Side-chain edits in a minibinder against a ChrR-like cupin protein

The target, a ChrR-like cupin domain-containing protein from Betaproteobacteria, offers a site that mixes grease and charge. One helix exposes methionine, leucine and valine between arginines, and nearby strands and loops place a phenylalanine among acidic residues. A binder must cover the nonpolar patches without burying a charge that has no partner. All structures and binding outcomes here are computed by structure prediction, and none is measured.

Target sequence: MTAHRFDVSTPAQAMRHRLLARVQASHEHESQFLTVRRDAVPWQPLDAQSRMQPLAQTVIAMSSLVDLSRHARLPPPRGAYNLCEWVVLEGSATLVGQALACGDAARSPNDEAHAMRAGADGARLYLRCSRVDDPPAEVLRVSTLDDTDWDDFCPGVRIKALWEGGARRTVLVRMRAGASVKAHAHALEEECMMLAGEAFIGDTLLRSGEYQLAPQGSRHGEVSTDVGAVFFVHGSLDPAAYA

Starting binder, 68 residues: MPTLEELLEVIKNRYGVEFKDDDKISRETEEHEDFSLEYVTVNGIQYGLWVLKPNHLIKDIEKVEVEE

Predicted structure:
């Protein structure tokens, strides 16, 4: 008997085994990332008019979703954080007299003078609060909806800076339909909040309102979008990793 | 869950094949929590498709000849 019972498989069985092996390798690789889907985490009340969903906590930062009822004022986030970075996902808000529509982002100091207030229809916000060495004194507001002040990053991909400090950057990213970013490694942890559209980050689809944390030293497969995407990214964003 | 018609369209586009009204076509689905494997057999050729959930992206496709 020259054929072994473990070595003999039909063409169909061999194909199934190859497909399952590819799935398993993908699952093992993707398991290193924290991906938070819509509604995966229960809302926790902060007060009578506000609630939050924690998304992730790193050594220097906490990322969350925040819901504010109409006209609600969000108190400064607790902890040793001195920088707030915001994106309006739904509704509208104001920050120190500046109006923020859906798709607008801002950075500010974390103090009582820089409290976020929801507009007449309430607001859902992405909030990243962090501890940094040299926090800004003033608010910076940017929009994802206009065509001004975008810098080219690679074909079909443009960025706007929100904050830079040391080896870390926060940018807003716009990818046109059909664009991609080649596979790359992360020198520091990288956080991504999908604001509009959707994209595959390697084998993981990230849709609007969903979040992913990639740990330091990890590697993403190709990032691609069929329909276009806009997202918030914090990380090292070293241009040499993308060349 | 993708329809058989959608799976056949993917197969046609990938391999440049055409299907006739009298082709013998069958489908089997292996369901998993975050993906499915779809097996479509047409005239002694079985196509295996790895389908990601929830958006039904076809991540991979292969084919083999099978005994009729």
């Amino acid at each position: 008997m020259t054929a072994h019972r473990f070595d003999v498989s039909t063409p169909a069985q061999a194909m199934r085994h190859r497909l399952l092996a590819r799935v398993q390798a993908s699952h093992e690789h993707e398991s290193q990332f924290l991906t938070v889907r819509r509604d995966a985490v229960p809302w926790q009340p902060l007060d009578a008019q506000s609630r939050m969903q924690p998304l992730a906590q790193t050594v220097i930062a906490m990322s969350s979703l925040v819901d504010l009822s109409r006209h609600a004022r969000l108190p400064p986030p607790r902890g040793a954080y001195n920088l707030c970075e915001w994106v309006v996902l739904e509704g509208s808000a104001t920050l120190v007299g500046q109006a923020l529509a859906c798709g607008d982002a801002a950075r500010s100091p974390n103090d009582e003078a820089h409290a976020m207030r929801a507009g007449a229809d309430g607001a859902r916000l992405y909030l990243r609060c962090s501890r940094v060495d040299d926090p800004p004194a003033e608010v910076l507001r940017v929009s994802t909806l206009d065509d001004t002040d975008w810098d080219d990053f690679c074909p079909g991909v443009r960025i706007k800076a929100l904050w830079e400090g040391g080896a870390r950057r926060t940018v807003l990213v716009r990818m046109r339909a059909g664009a991609s970013v080649k596979a790359h490694a992360h020198a520091l942890e990288e956080e991504c909040m999908m604001l509009a559209g959707e994209a595959f980050i390697g084998d993981t689809l990230l849709r609007s309102g969903e979040y992913q944390l990639a740990p330091q030293g990890s590697r993403h497969g190709e990032v691609s979008t069929d329909v276009g995407a806009v997202f918030f990214v914090h990380g090292s964003l070293d241009p040499a990793a993308y060349a | 869950m993708p329809t058989l018609e959608e799976l056949l369209e993917v197969i046609k586009n990938r391999y440049g094949v055409e299907f006739k009204d009298d082709d013998k076509i069958s489908r089997e689905t292996e369901e998993h929590e975050d993906f499915s494997l779809e097996y479509v057999t047409v005239n002694g050729i079985q196509y295996g498709l790895w389908v990601l959930k929830p958006n039904h992206l076809i991540k991979d496709i292969e084919k083999v000849e099978v005994e009729e």

At the start, the binder lays F35, L37, Y39, W50 and V64 along the target's helix, and its E30, D60 and E62 pair with arginines there. Edits always name binder residues, and each variant is built on and compared with the best design so far.

We begin with H56D and L57D, in the fourth strand. H56 has no steady contact, while L57 rests on the target's F200. Taken together, the edits appear to favor binding strongly in the prediction, and both are carried forward. D56 has no steady partner either, and D57 still lies against F200, now near the like charge of the target's D226. These contacts do not explain the gain.

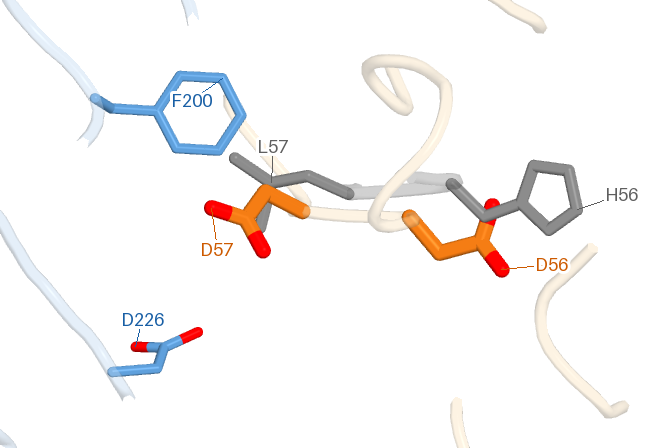
H56D and L57D with the target's F200 and D226; in close-ups, old side chains are gray, new ones orange and target residues blue. Each close-up shows one of several predicted models, with close polar atoms joined by dashes; a bond that most other predictions lack is treated as absent in the text.

Next come K12E, H32Y and Q46K. K12, in the binder's helix, has no steady contact, loop residue H32 grazes the target's L20, and Q46 lies against its M15. Binding is evaluated for the trio, which is predicted to help, so all three stay. The pose shifts: Y32 hydrogen-bonds to the target's R16, K46 still covers M15, and E12 finds no partner. The binder's E6 gains salt bridges to the target's R37 and R207, while some contacts with L19 and H27 lapse. The new polar links may outweigh those losses, though no single edit can be credited.

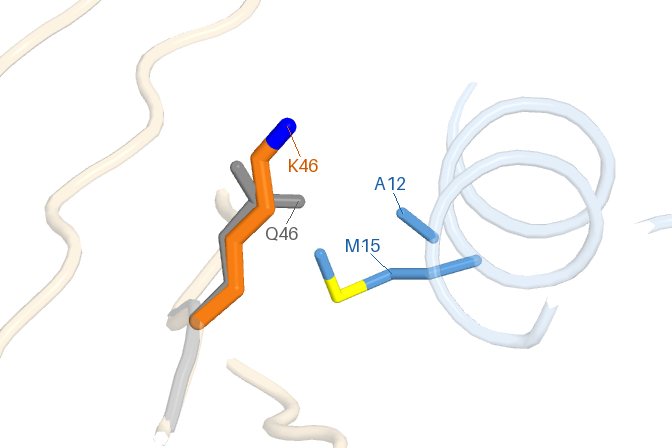
Q46K with the target's A12 and M15.

The following variant combines K46I, K63E and E65Q. K46 lies on the target's M15, while K63 and E65, in the fifth strand, just brush M15 and P11 respectively. If the binder undergoes these edits, its complex is expected to form far less readily, so they are dropped. The new residues touch the same partners, but the pose moves and E6 loses both salt bridges, a plausible source of the cost.

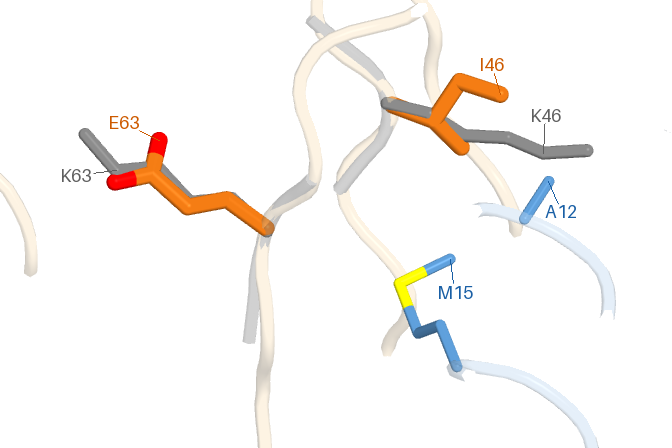
K46I and K63E with the target's A12 and M15.

The binder is now changed by Y32F, K59R and V64G. Y32 hydrogen-bonds to the target's R16, loop residue K59 engages its E30, D203 and T204, and V64 covers its P11 and M15. What follows is a large predicted impairment, and the edits are discarded. R59 adds polar links to the target's S26 and D203. However, F32, lacking the hydroxyl, trades the R16 bond for contact with L20, and G64 hardly reaches M15. Either loss could outweigh what arginine adds.

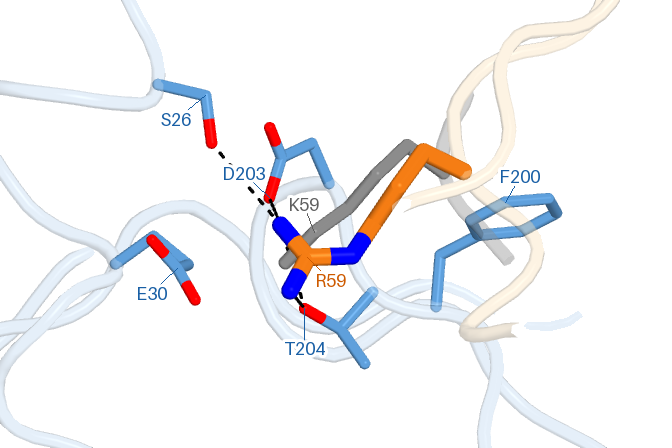
K59R with the target's S26, E30, F200, D203 and T204.

Here L49F and D56S are examined. L49, in the third strand, skims the target's L19, and D56 by now lies against its R37, hydrogen-bonding through the backbone. Predicted binding is greatly diminished, and neither edit is kept. Both new residues retain those contacts, leaving the cause unclear. Losing a negative charge beside arginine may matter, but so may the added bulk of F49.

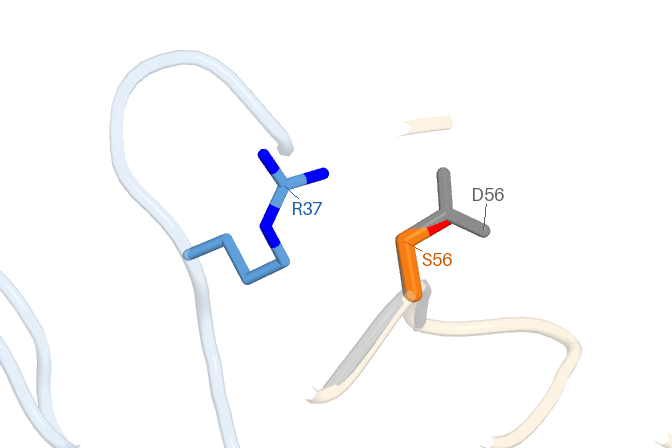
D56S with the target's R37.

W50R replaces a third-strand tryptophan that rests on the target's V23. Taken on its own, it appears to disfavor binding strongly in the model and is set aside. R50 still touches V23 and forms a salt bridge with the target's D203, but the pose shifts and E6 parts from both arginines. The broad ring probably seats the binder in a way that a flexible, charged chain cannot.

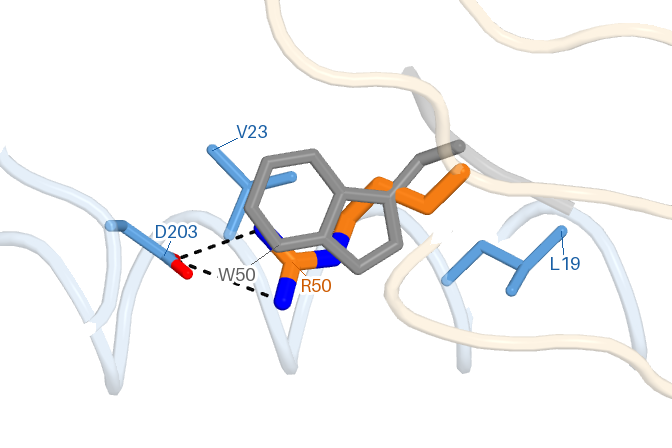
W50R with the target's L19, V23 and D203.

N13R and E62F act on separate parts of the interface. N13, in the helix, hydrogen-bonds to the target's E198 and touches V227; E62, in the fifth strand, lies on its M15 and pairs with R18 and R22. On evaluation, the edits are predicted to hurt binding badly and are dropped. No reliable pose emerges, so new contacts cannot be read. Phenylalanine cannot replace the salt bridges, and arginine may be too long for the asparagine's place.

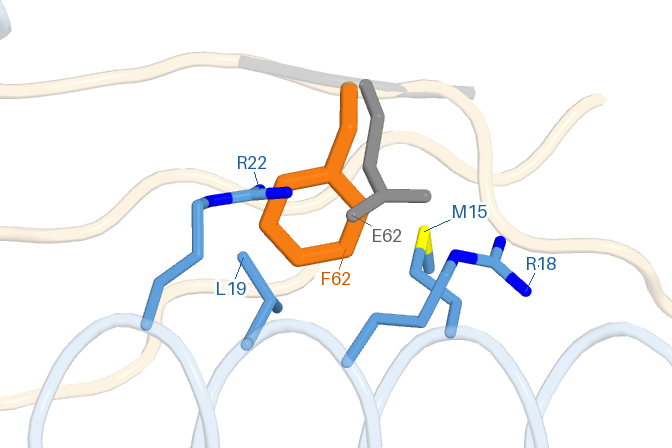
E62F with the target's M15, R18, L19 and R22.

D60E lengthens a loop residue that shares a backbone hydrogen bond with the target's D203, close to that residue's negative charge. With this edit, the complex is expected to form far less readily, so aspartate stays. E60 keeps the bond and now presses against D203. The contacts offer no clear explanation, although a longer acid may fit poorly beside another acid.

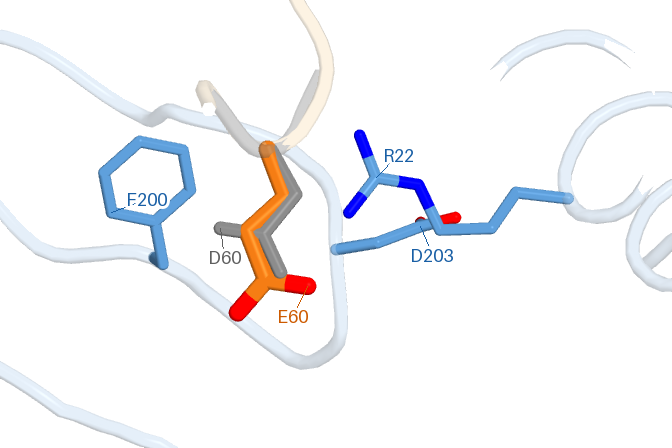
D60E with the target's R22, F200 and D203.

The binder is next changed by I58L and E62S. I58, in the fourth strand, lies against the target's L205 and bonds to it backbone to backbone, while E62 bridges its R18 and R22. What follows is severe predicted impairment, and both edits are dropped. The model cannot place this variant with confidence. Serine removes the charge facing the arginines, and leucine favors strand geometry less than isoleucine does, so either could contribute.

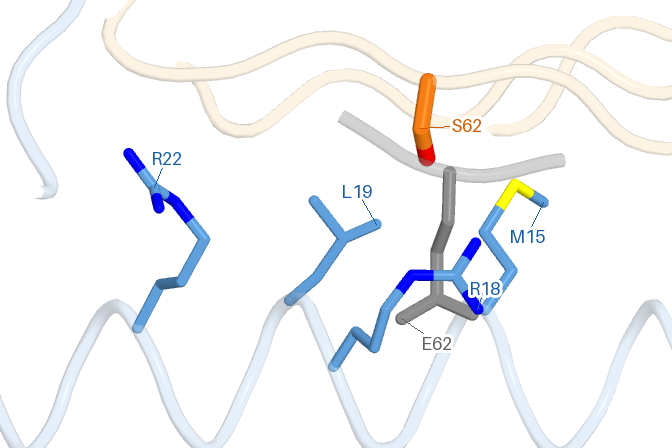
E62S with the target's M15, R18, L19 and R22.

Here Y39W, E62R and V66I are examined. Y39, in the second strand, covers the target's M15, R16 and L19; E62 holds its two arginines; and loop residue V66 grazes its A12. Computed binding is sharply diminished, with no trustworthy pose, and the set is discarded. Arginine at 62 would face like charges, and tryptophan might crowd the helix. The replacements for E62 all suggest a need for the acid, but none comes alone.

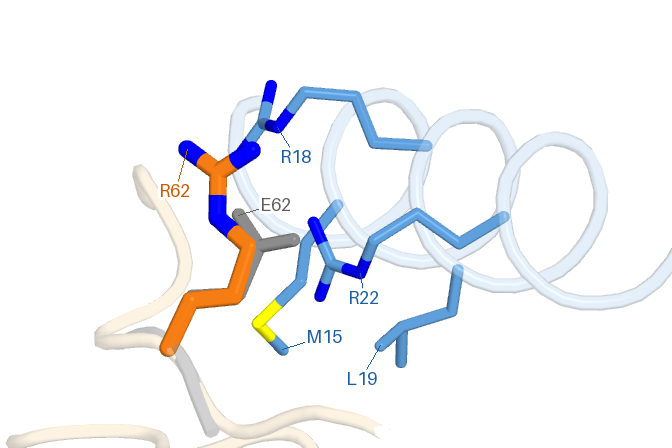
E62R with the target's M15, R18, L19 and R22.

F35Q changes a second-strand phenylalanine that covers the target's L20 and V23. Taken on its own, it appears to disfavor binding heavily in the prediction and is not kept. No dependable pose remains. A polar amide is probably a poor substitute for a ring against two purely hydrocarbon side chains.

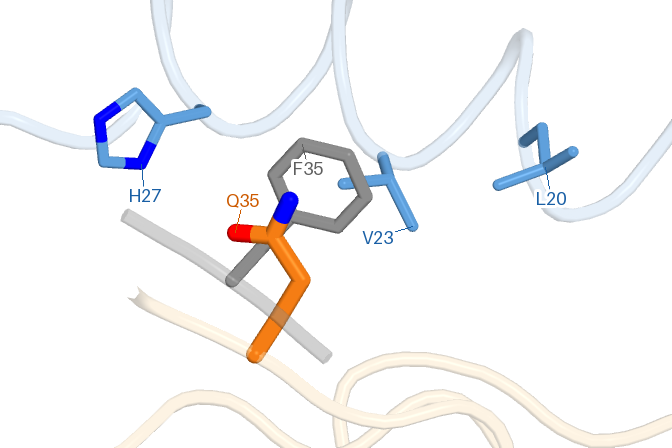
F35Q with the target's L20, V23 and H27.

Binding is next evaluated for N13F and I58S. N13 bonds to the target's E198, and I58 sits on its L205. The pair is predicted to hurt binding greatly and is dropped. Again the complex has no settled arrangement. Phenylalanine cannot donate the hydrogen bond, and serine offers leucine little nonpolar surface, but their effects cannot be separated.

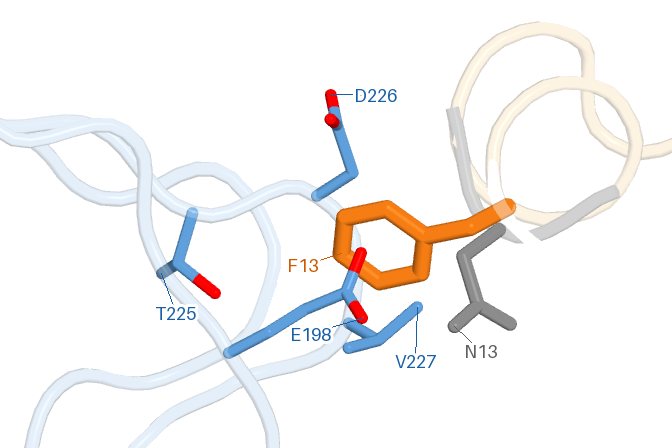
N13F with the target's E198, T225, D226 and V227.

Another variant joins G48A, L52Y and D60E. In the third strand, G48 lightly touches the target's M15 and L19, and L52 lies on its H27 and E30; D60 bonds to its D203. The complex is expected to form far less readily, so none is kept. The pose is too uncertain to interpret. D60E is already costly alone, so this says little about the other two edits.

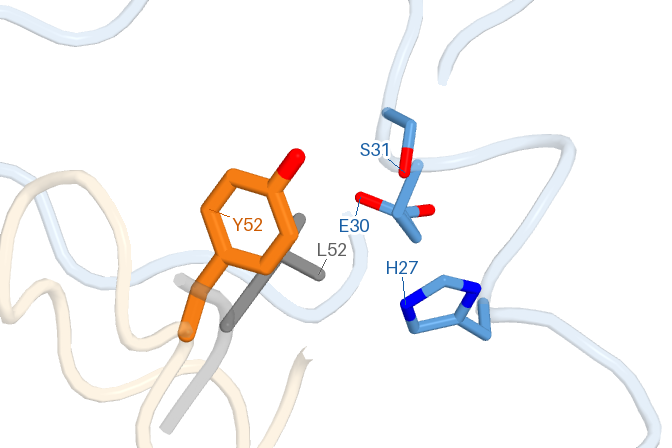
L52Y with the target's H27, E30 and S31.

The binder is changed by I61M, at a loop residue that rests on the target's F200. What follows is a predicted enhancement, and the edit is carried forward. M61 itself only brushes the target's R22 and F200, but its neighbors gain: the D60 backbone hydrogen-bonds to R22, and E62 settles against R18. An unbranched, flexible side chain may let this stretch fit the target's helix more closely.

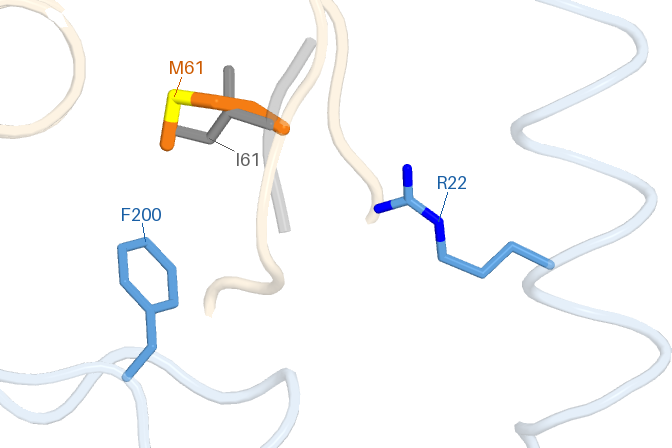
I61M with the target's R22 and F200.

Here E9D, D22I and E68Q are examined. E9, in the helix, grazes the target's R38 and R207, while loop residues D22 and E68 have no steady contact. Predicted binding is essentially unaffected, and the best design so far stands. None of the new residues holds a partner, which suggests that these positions are peripheral.

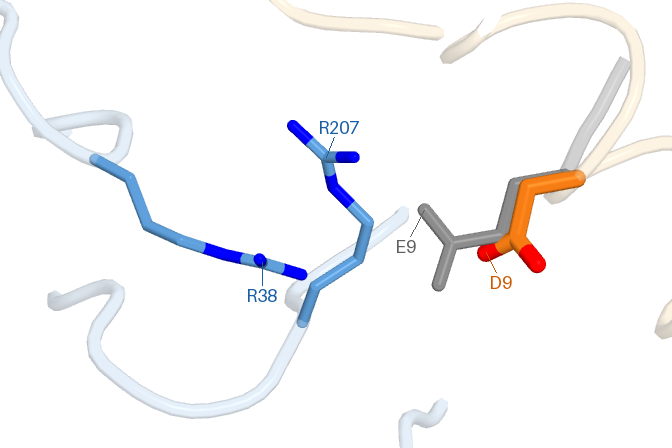
E9D with the target's R38 and R207.

F35D puts an acid in place of the ring covering the target's L20 and V23. Taken on its own, it appears to disfavor binding strongly in the model and is discarded. D35 hydrogen-bonds to the target's H27 but leaves the nonpolar pair, and the binder's Y39 loses L19. As with glutamine, a polar group seems unable to replace the hydrophobic cover.

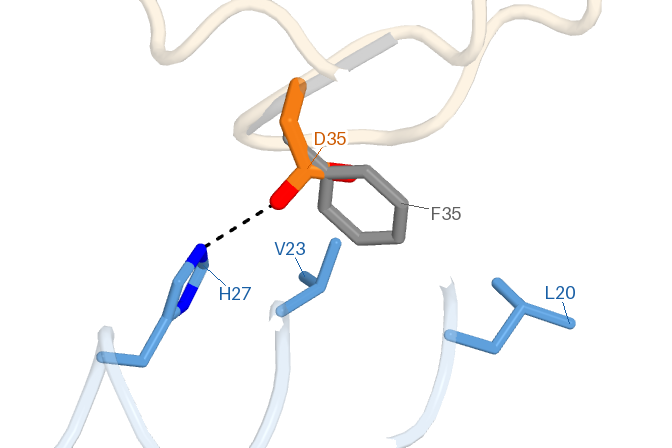
F35D with the target's L20, V23 and H27.

Binding is evaluated for V64A, which trims the valine lying on the target's P11 and M15. It is predicted to hurt considerably, so valine stays. A64 scarcely reaches either residue, the pose shifts, and the binder's helix loses the E6 salt bridges and V10's contact with the target's L205. Together with the glycine variant, this suggests that valine's bulk helps hold the whole binder in position.

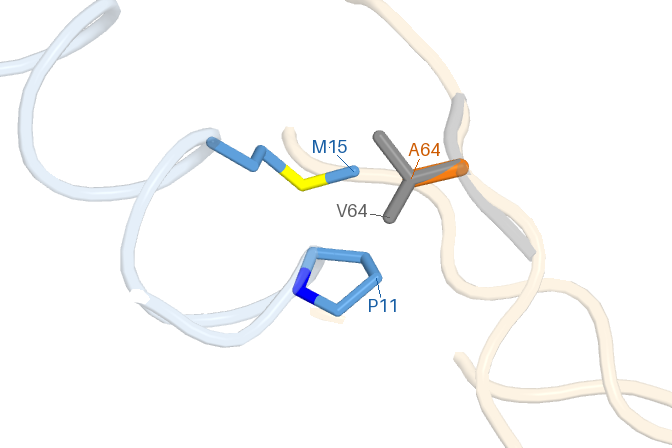
V64A with the target's P11 and M15.

E68Q neutralizes the side chain at the binder's C-terminus, which has no steady target contact. If the binder undergoes this edit, its complex is expected to form about as readily, and the edit is not adopted. Q68 is likewise unengaged, so this charge probably matters little.

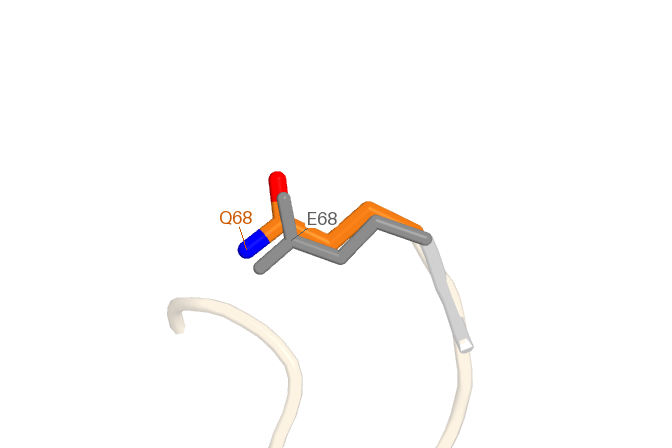
E68Q, with no target residue near enough to draw.

The best design overall carries K12E, H32Y, Q46K, H56D, L57D and I61M. Its modelled interface is confident, and it is predicted to bind far better than the starting binder.

Final binder: MPTLEELLEVIENRYGVEFKDDDKISRETEEYEDFSLEYVTVNGIKYGLWVLKPNDDIKDMEKVEVEE

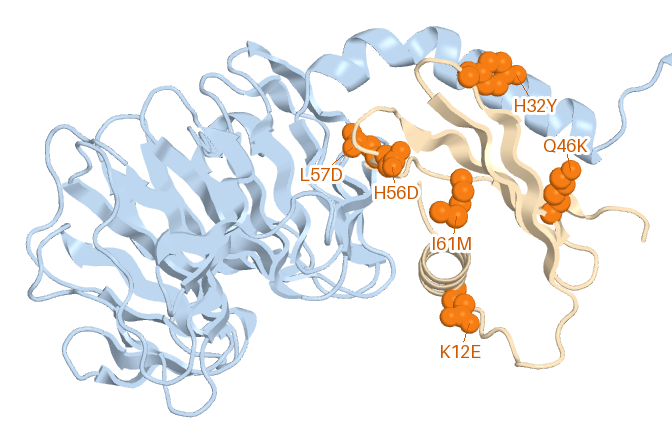
The whole final complex, with the target pale blue, the binder pale orange and side chains that differ from the start as orange spheres.

The predictions favor substantial nonpolar side chains along the target's helix: a ring at binder position 35 over L20 and V23, tryptophan at 50 over V23, and valine at 64 over P11 and M15. Single edits support each of these. They also favor the short aspartate at 60, beside the target's D203, and methionine over isoleucine at 61.

Other preferences are less certain, resting on combined edits or modelled contacts. These include acids at binder positions 62, facing the target's R18 and R22, and 6, facing its R37 and R207. Hydrogen bonds from N13 to the target's E198 and from Y32 to its R16 look useful, as do Y39 over its M15 and L19 and I58 paired with its L205. The aspartates at 56 and 57, which end up beside the target's R37 and T35, are favored as a pair, while positions 9, 22 and 68 seem tolerant.

The predictions argue against shrinking the nonpolar anchors or trading them for a new hydrogen bond or salt bridge. They also caution against edits that tip the binder's helix away from the target's arginines, even when the edited residue keeps its own contacts.